Reading a Minibinder's Interface with an Rrf2 Family Regulator

A phenylalanine sits on a helix of the target, between a proline and a histidine, its ring available to a binding partner. The target is a bacterial transcriptional regulator of the Rrf2 family, and the binder is a helical miniprotein of 74 residues. Every structure here, and every gain, loss or tie, is computed rather than measured.

Target sequence: MILSRASEYAIRAMVYMAGREENGPVQLKEIAESENIPFHFLAKTMQVLTRIRLVKSFRGPHGGFMLMKPAREIYLYEIVNAFDAINQWDTTCVLGINPCSDDVICPLHDDWKPIREGIYELFKTRNLEGLVGRLEEKRQKLRELGLTG

Starting binder: SAREKMRKEMEKIYAKESKKLTKEDRKIARKFMKAAEENDQNEMFHAMLEAKSPEIQEAIDLLAEVYEKYQNEL

Predicted starting complex, target first:
């Protein structure tokens, strides 16, 4: 897949929180259990998200995590870039002979460029609010078909 | 018990890693270990946030791996 496990888990964790914005802070354990994410991996993922101010954490028995801004204002690009540095694809060679630019191309440069821009377009135009509910719809359909997600 | 086994493994890691830690970082490691014994993931996370140096970050990573091994039995 083009997304790392960290980006995948970050998106799933944040969509989980987005669906519960009105309920106050969400416990780390609740996210880990509901999304089936190992504690250590989720904690490291949430540490990054806290550091870049996409989530905030609260101490104490009523603590947990909340989104730093409304789900409709958080785009997939912000999350994916934090873990996979996709902003660097502009100068990264598909064949690993870095750098690639319009002046110094590899055999795949011209084919890759529009694909990269399409991926950027996807992540820059999709926010968390648009994903809330749709992931649960998918999981429900998988359960109905006897498939595992 | 799983809690006792986890504590013993964490103490073994702490004994080895504490040699590299400052007095302040040892406090952070102990906060994490106490929170783990209490199965309080939120407090474990906050201890992780306090861990600024590579040495305490490595120590916390090792302790977290032990917690993960036992967490479903706590």
């Amino acid at each position: 897949m083009i997304l790392s496990r960290a980006s995948e888990y970050a998106i799933r964790a944040m969509v989980y929180m987005a669906g519960r914005e009105e309920n106050g802070p969400v416990q780390l354990k609740e996210i880990a259990e509901s999304e089936n994410i190992p504690f250590h991996f989720l904690a490291k993922t949430m540490q990054v998200l806290t550091r870049i101010r996409l989530v905030k954490s609260f101490r104490g028995p009523h603590g947990g995590f909340m989104l730093m801004k409304p789900a409709r204002e958080i785009y997939l690009y912000e999350i994916v870039n934090a873990f996979d540095a996709i902003n660097q694809w502009d100068t990264t060679c598909v064949l690993g002979i870095n750098p690639c630019s319009d002046d110094v191309i590899c055999p795949l440069h011209d084919d890759w460029k529009p694909i990269r821009e399409g991926i950027y377009e996807l992540f820059k135009t999709r926010n968390l609010e648009g994903l809330v509910g749709r992931l649960e719809e998918k999981r429900q359909k998988l359960r109905e078909l006897g498939l595992t997600g | 018990s799983a809690r006792e086994k986890m504590r013993k493994e964490m103490e073994k890691i702490y004994a080895k890693e504490s040699k590299k830690l400052t007095k302040e970082d040892r406090k952070i490691a102990r906060k994490f270990m106490k929170a783990a014994e209490e199965n309080d993931q939120n407090e474990m996370f906050h201890a992780m946030l306090e861990a600024k140096s590579p040495e305490i970050q490595e120590a916390i990573d090792l302790l977290a791996e032990v917690y993960e091994k036992y967490q479903n039995e706590l």

The binder meets the target mainly through helices 3 and 4. Each variant swaps binder residues in the working design, the best one so far, and is judged against it.

Glu68, on helix 4, rests against the target's Pro38. True or false: swapping Glu68 to Tyr weakens predicted binding.

Result: True, and greatly. The model finds no reliable placement for the binder, so contacts cannot explain the loss. The ring may be too bulky here.

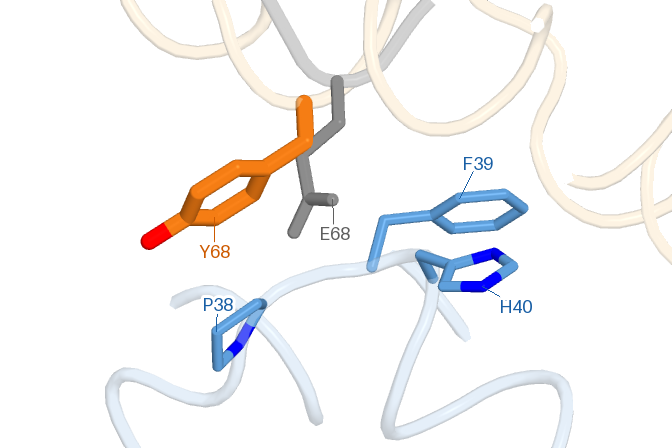
Glu68 to Tyr near target Pro38, Phe39 and His40, with the old side chain gray, the new one orange and target residues blue. Here and below, any dashes link polar atoms that lie close in one sampled model; the text counts only contacts that most of the models share.

Gln41, on helix 3, lies against the target's Leu28, Lys29 and Phe39 and hydrogen bonds to the Lys29 backbone. Does Gln41 to Glu lose or gain predicted affinity?

Result: It loses a great deal, and the binding geometry is again uncertain. A charge may be poorly tolerated beside leucine and phenylalanine, even with a lysine nearby.

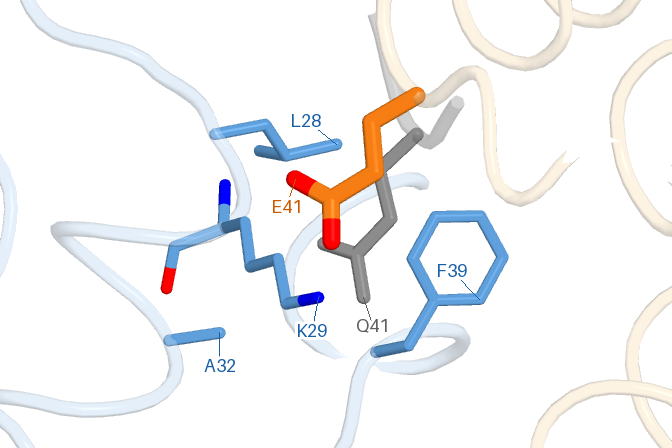
Gln41 to Glu, laid onto the earlier design's pose, with target Leu28, Lys29, Ala32 and Phe39.

Leu49, on helix 3, grazes the target's Gln47, Thr50 and Ser57, while Glu65, on helix 4, grazes its His40. Should we worry about Leu49 to Glu with Glu65 to Asp?

Result: No, predicted binding improves, and both swaps enter the working design. Glu49 hydrogen bonds to the target's Gln47, and Asp65 to its His40. Binder Phe32 and Met48 reach target Phe39, though some polar contacts elsewhere go. Turning marginal contacts into hydrogen bonds plausibly helps, but this variant cannot apportion the credit.

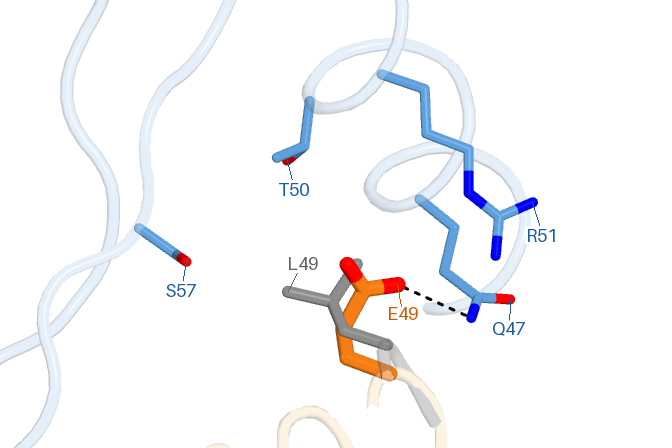
Leu49 to Glu with target Gln47, Thr50, Arg51 and Ser57.

Ala64, on helix 4, sits against the target's His40. Does Ala64 to Thr sacrifice predicted binding strength?

Result: Yes. Threonine adds contact with target Phe39, and binder Glu68 gains backbone hydrogen bonds, but the Asp65 hydrogen bond and Glu50 salt bridge disappear. A branched side chain probably crowds this spot.

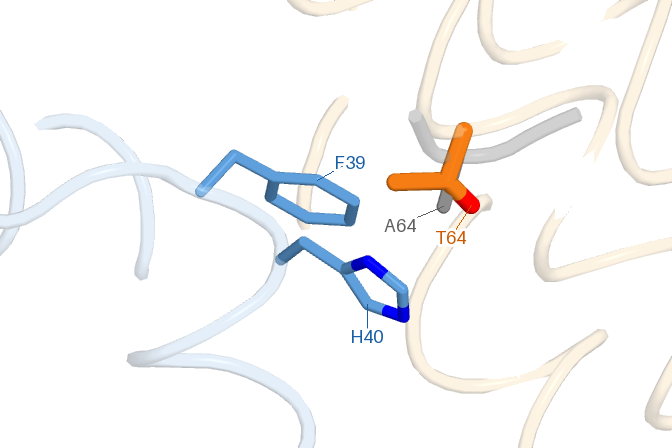
Ala64 to Thr with target Phe39 and His40.

Glu50, on helix 3, forms a salt bridge with the target's Arg59. Is the binder predicted to be worse after Glu50 to Arg?

Result: No, it is about the same, and Glu50 stays. Arg50 makes no lasting target contact, but binder Glu43 pairs with Arg59 instead, perhaps compensating.

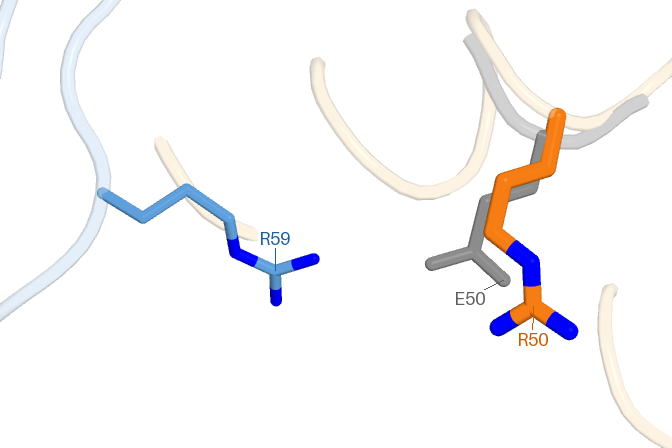
Glu50 to Arg with target Arg59.

Asn42, on helix 3, touches the target's Gln27 and hydrogen bonds to its Leu28 backbone. Asp61, on helix 4, lies against and hydrogen bonds to target His40, and forms a salt bridge with target Lys44. True or false: Asn42 to Asp with Asp61 to Gln weakens predicted binding.

Result: True. Asp42 keeps the old contacts and Gln61 still bonds to His40, but the Lys44 salt bridge and binder Asp65's hydrogen bond go. The missing charge at 61 is a likely contributor, though the swaps are not separated.

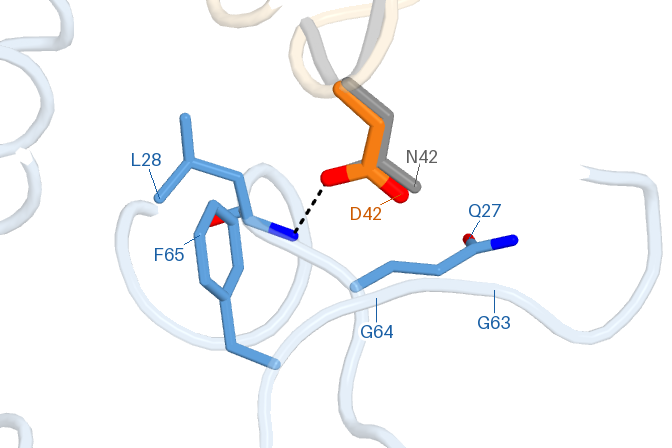
Asn42 to Asp with target Gln27, Leu28 and Phe65.

Glu49 hydrogen bonds to the target's Gln47, and Asp61 holds its His40 and Lys44. Does Glu49 to Val with Asp61 to Leu lose or gain predicted affinity?

Result: It loses heavily. Val49 still touches Gln47 and Leu61 still touches His40, but neither side chain can form hydrogen bonds or salt bridges. Together they probably leave polar target groups without partners.

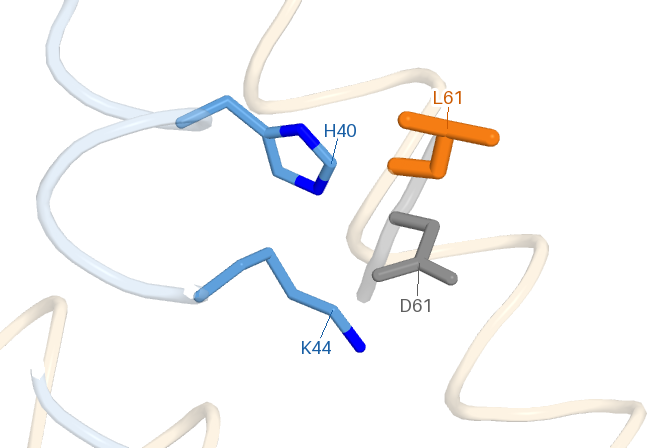
Asp61 to Leu with target His40 and Lys44.

Asn39, in the loop before helix 3, brushes the target's Lys29, and Ala64 adjoins its His40. Is Asn39 to Gln with Ala64 to Val cause for concern?

Result: Yes, predicted binding worsens, despite a new hydrogen bond from Gln39 to Lys29. Val64 reaches target Phe39, while binder Phe32 loses that ring and Asp65 loses its bond to His40. The resemblance to Thr64 suggests crowding, although Gln39 may contribute.

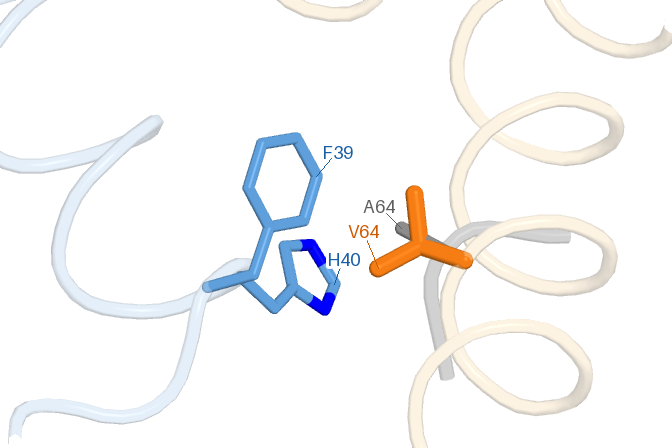
Ala64 to Val with target Phe39 and His40.

Asp65 hydrogen bonds to the target's His40. Does reversing the earlier swap, Asp65 to Glu, cost predicted strength?

Result: No, strength is roughly preserved, and Asp65 stays. Glu65 only skims His40, while binder Glu68 picks up contacts there. This suggests that Glu49 supplied most of the earlier gain.

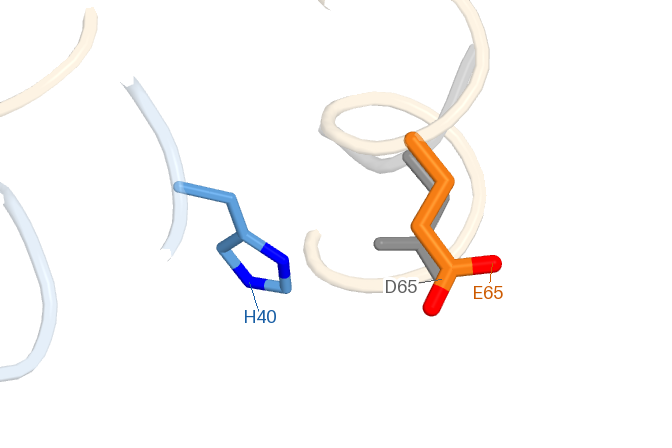
Asp65 to Glu with target His40.

His46, on helix 3, lies against the target's Arg59. Does His46 to Lys make a worse binder in the model?

Result: Yes, far worse. Lysine still touches Arg59, but binder Glu49 loses its hydrogen bond and Glu50 its salt bridge. Histidine's flat, largely neutral ring may suit the arginine better than a flexible positive chain does.

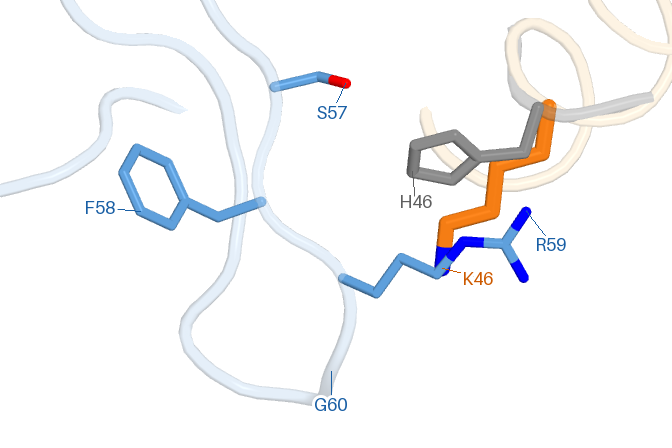
His46 to Lys with target Ser57, Phe58, Arg59 and Gly60.

The binder's Asn39 makes only slight contact with the target's Lys29. True or false: Asn39 to Pro weakens predicted binding.

Result: False; it is roughly equal, and Asn39 stays. Proline has no steady target partner, so this loop position apparently contributes little.

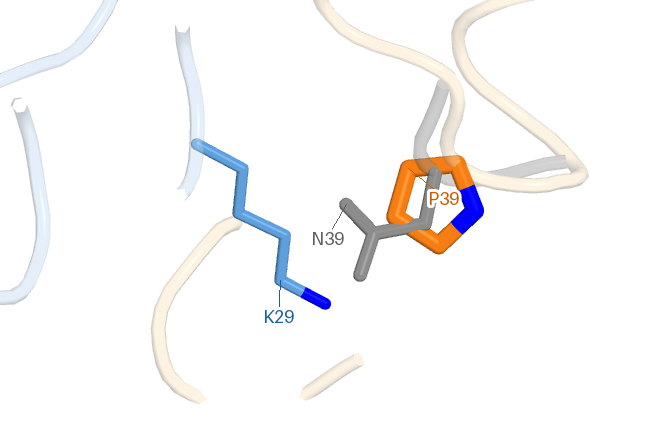
Asn39 to Pro with target Lys29.

Asp61 engages the target's His40 and Lys44, and Glu68 meets its Pro38. Does Asp61 to Glu with Glu68 to Arg lose or gain predicted affinity?

Result: It loses a great deal. Glu61 keeps the aspartate's contacts, whereas Arg68 hardly reaches Pro38 and binder Asp65 loses its hydrogen bond. Suspicion falls on the large, positive arginine, but extra length at 61 could also matter.

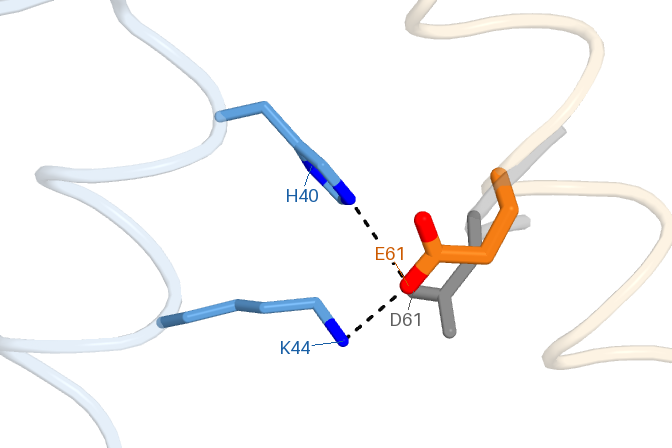
Asp61 to Glu with target His40 and Lys44.

Glu68 rests on the target's Pro38, just before the helix carrying Phe39 and His40. Should Glu68 to Asp worry us?

Result: No, predicted binding improves, and Asp68 joins the working design. It touches Pro38 and Phe39 and hydrogen bonds to the backbone of Phe39 and His40. A helix's first turn exposes NH groups that welcome a carboxylate. Glutamate reaches them in some variants, but the shorter aspartate probably does so more comfortably.

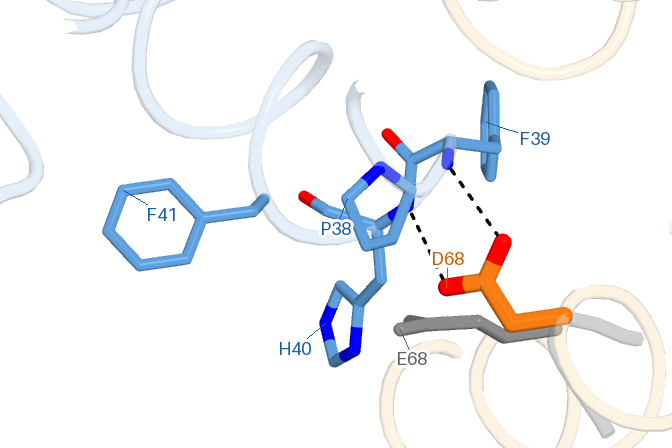
Glu68 to Asp with target Pro38, Phe39, His40 and Phe41.

Asp61 still links the target's His40 and Lys44. Does Asp61 to Pro sacrifice predicted strength?

Result: Yes. Proline touches His40 but forms neither the hydrogen bond nor the salt bridge, and other contacts are unchanged. This lone swap supports a role for the carboxylate, though proline may also strain helix 4.

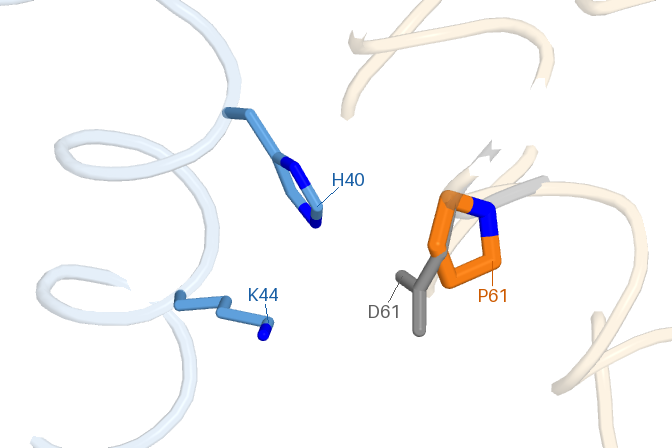
Asp61 to Pro with target His40 and Lys44.

Gln71, on helix 4, brushes the target's Ile37 and Phe39. Is the binder predicted to be worse after Gln71 to Glu?

Result: No, it is about the same, and Gln71 stays. Glu71 hydrogen bonds to the Phe39 backbone, perhaps adding little because binder Asp68 already serves that spot.

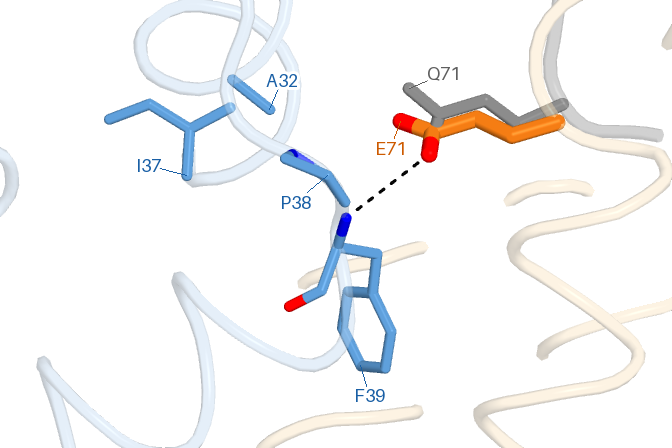
Gln71 to Glu with target Ala32, Ile37, Pro38 and Phe39.

Asn42 now hydrogen bonds to the target's Gln27 as well as its Leu28 backbone, and Asp65 bonds to its His40. True or false: Asn42 to Glu with Asp65 to Gly weakens predicted binding.

Result: True. Glu42 keeps the backbone bond but loses the one to Gln27, and Gly65 has no steady target contact. Glycine also tends to destabilize helices, so either swap could be responsible.

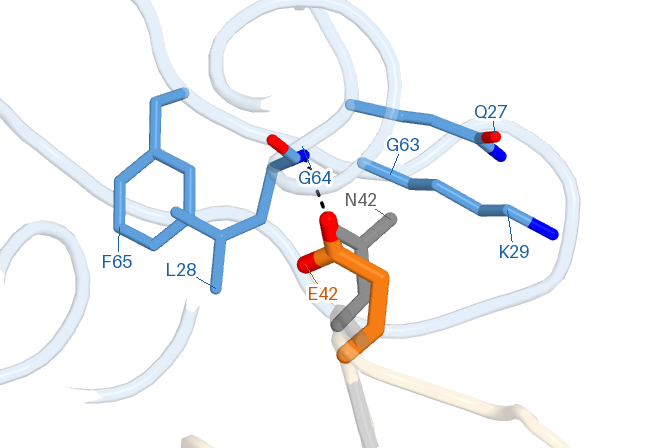
Asn42 to Glu with target Gln27, Leu28, Lys29 and Phe65.

Asp65 offers a charged partner to the target's His40. Does Asp65 to Asn lose or gain predicted affinity?

Result: Neither, and Asp65 stays. Asparagine keeps the hydrogen bond, so the charge seems unnecessary.

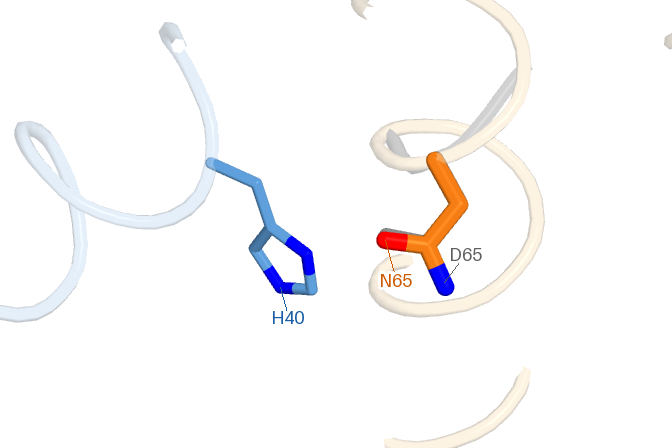
Asp65 to Asn with target His40.

Glu50 remains paired with the target's Arg59. Is there reason to fear Glu50 to Gln?

Result: No, predicted binding is about unchanged, and Glu50 stays. The salt bridge vanishes without replacement, suggesting that it is worth little.

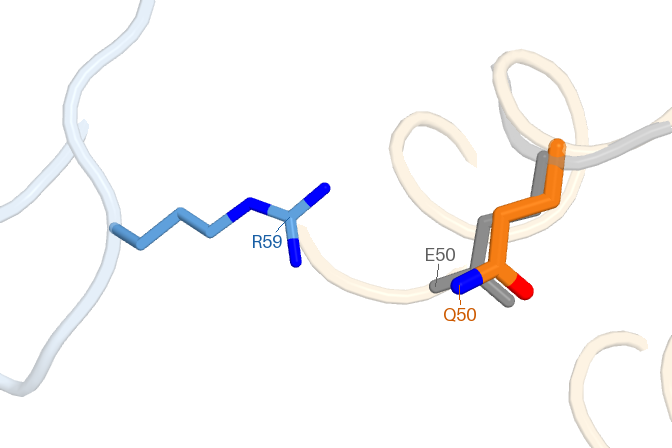
Glu50 to Gln with target Arg59.

His46 meets the target's Arg59, while Met48, also on helix 3, nestles against its Phe39, Ala43 and Lys44. Does His46 to Asn with Met48 to Tyr sacrifice predicted strength?

Result: Yes, severely. Asn46 still touches Arg59, and Tyr48 adds contact with target Gln47 and a hydrogen bond to His40, so the contacts do not explain the loss. Losing histidine's ring or accommodating a rigid tyrosine could be costly.

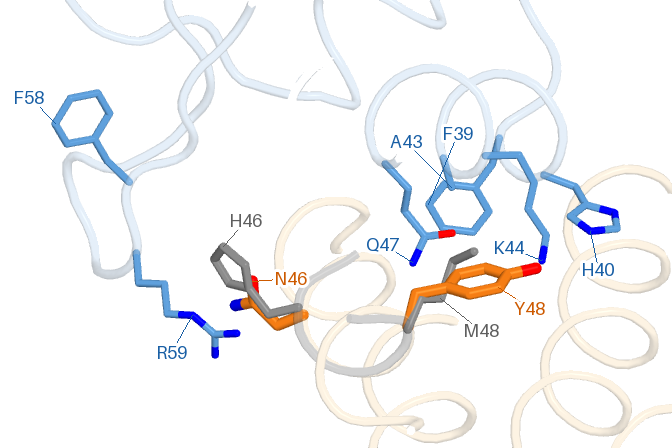
Met48 to Tyr and His46 to Asn with target Phe39, His40, Lys44, Gln47 and Arg59.

The best design overall carries Leu49 to Glu, Glu65 to Asp and Glu68 to Asp. It is predicted to bind far better than the start, with a confidently modelled interface.

Final binder: SAREKMRKEMEKIYAKESKKLTKEDRKIARKFMKAAEENDQNEMFHAMEEAKSPEIQEAIDLLADVYDKYQNEL

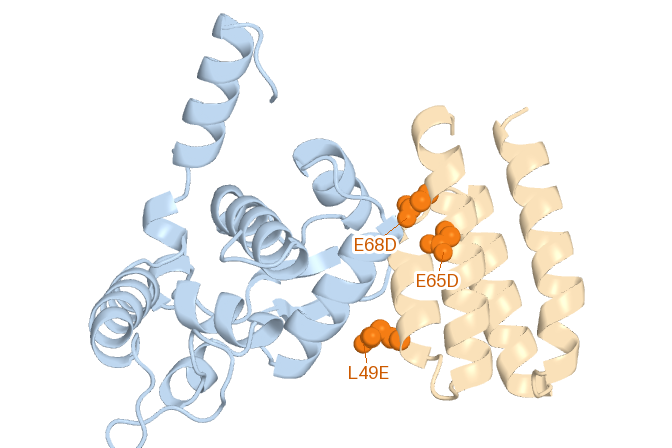
The final complex, with the target pale blue, the binder pale orange and the side chains that differ from the start as orange spheres.

For this target, the predictions favor a nonpolar core with well-fitted polar partners around it. Binder Phe32, Met44, Met48 and Tyr67 surround the target's Phe39, and binder Phe45 covers its Leu28, Ala43, Met46 and Phe65, though of these binder residues only Met48 is varied, and never alone. The favored polar partners are Asp68 at the target's helix start, Asp61 between its His40 and Lys44, Glu49 by its Gln47, neutral Gln41 by its Leu28 and Phe39, and His46 against its Arg59.

Binder position 64 does best with a small alanine, and 42 with asparagine, on evidence from paired swaps. Positions 39, 50, 65 and 71 tolerate some change. The predictions argue against bulk at 68, branching at 64, an acid at 41, lysine at 46 and removing the carboxylate at 61. Added contacts alone do not ensure better predicted binding.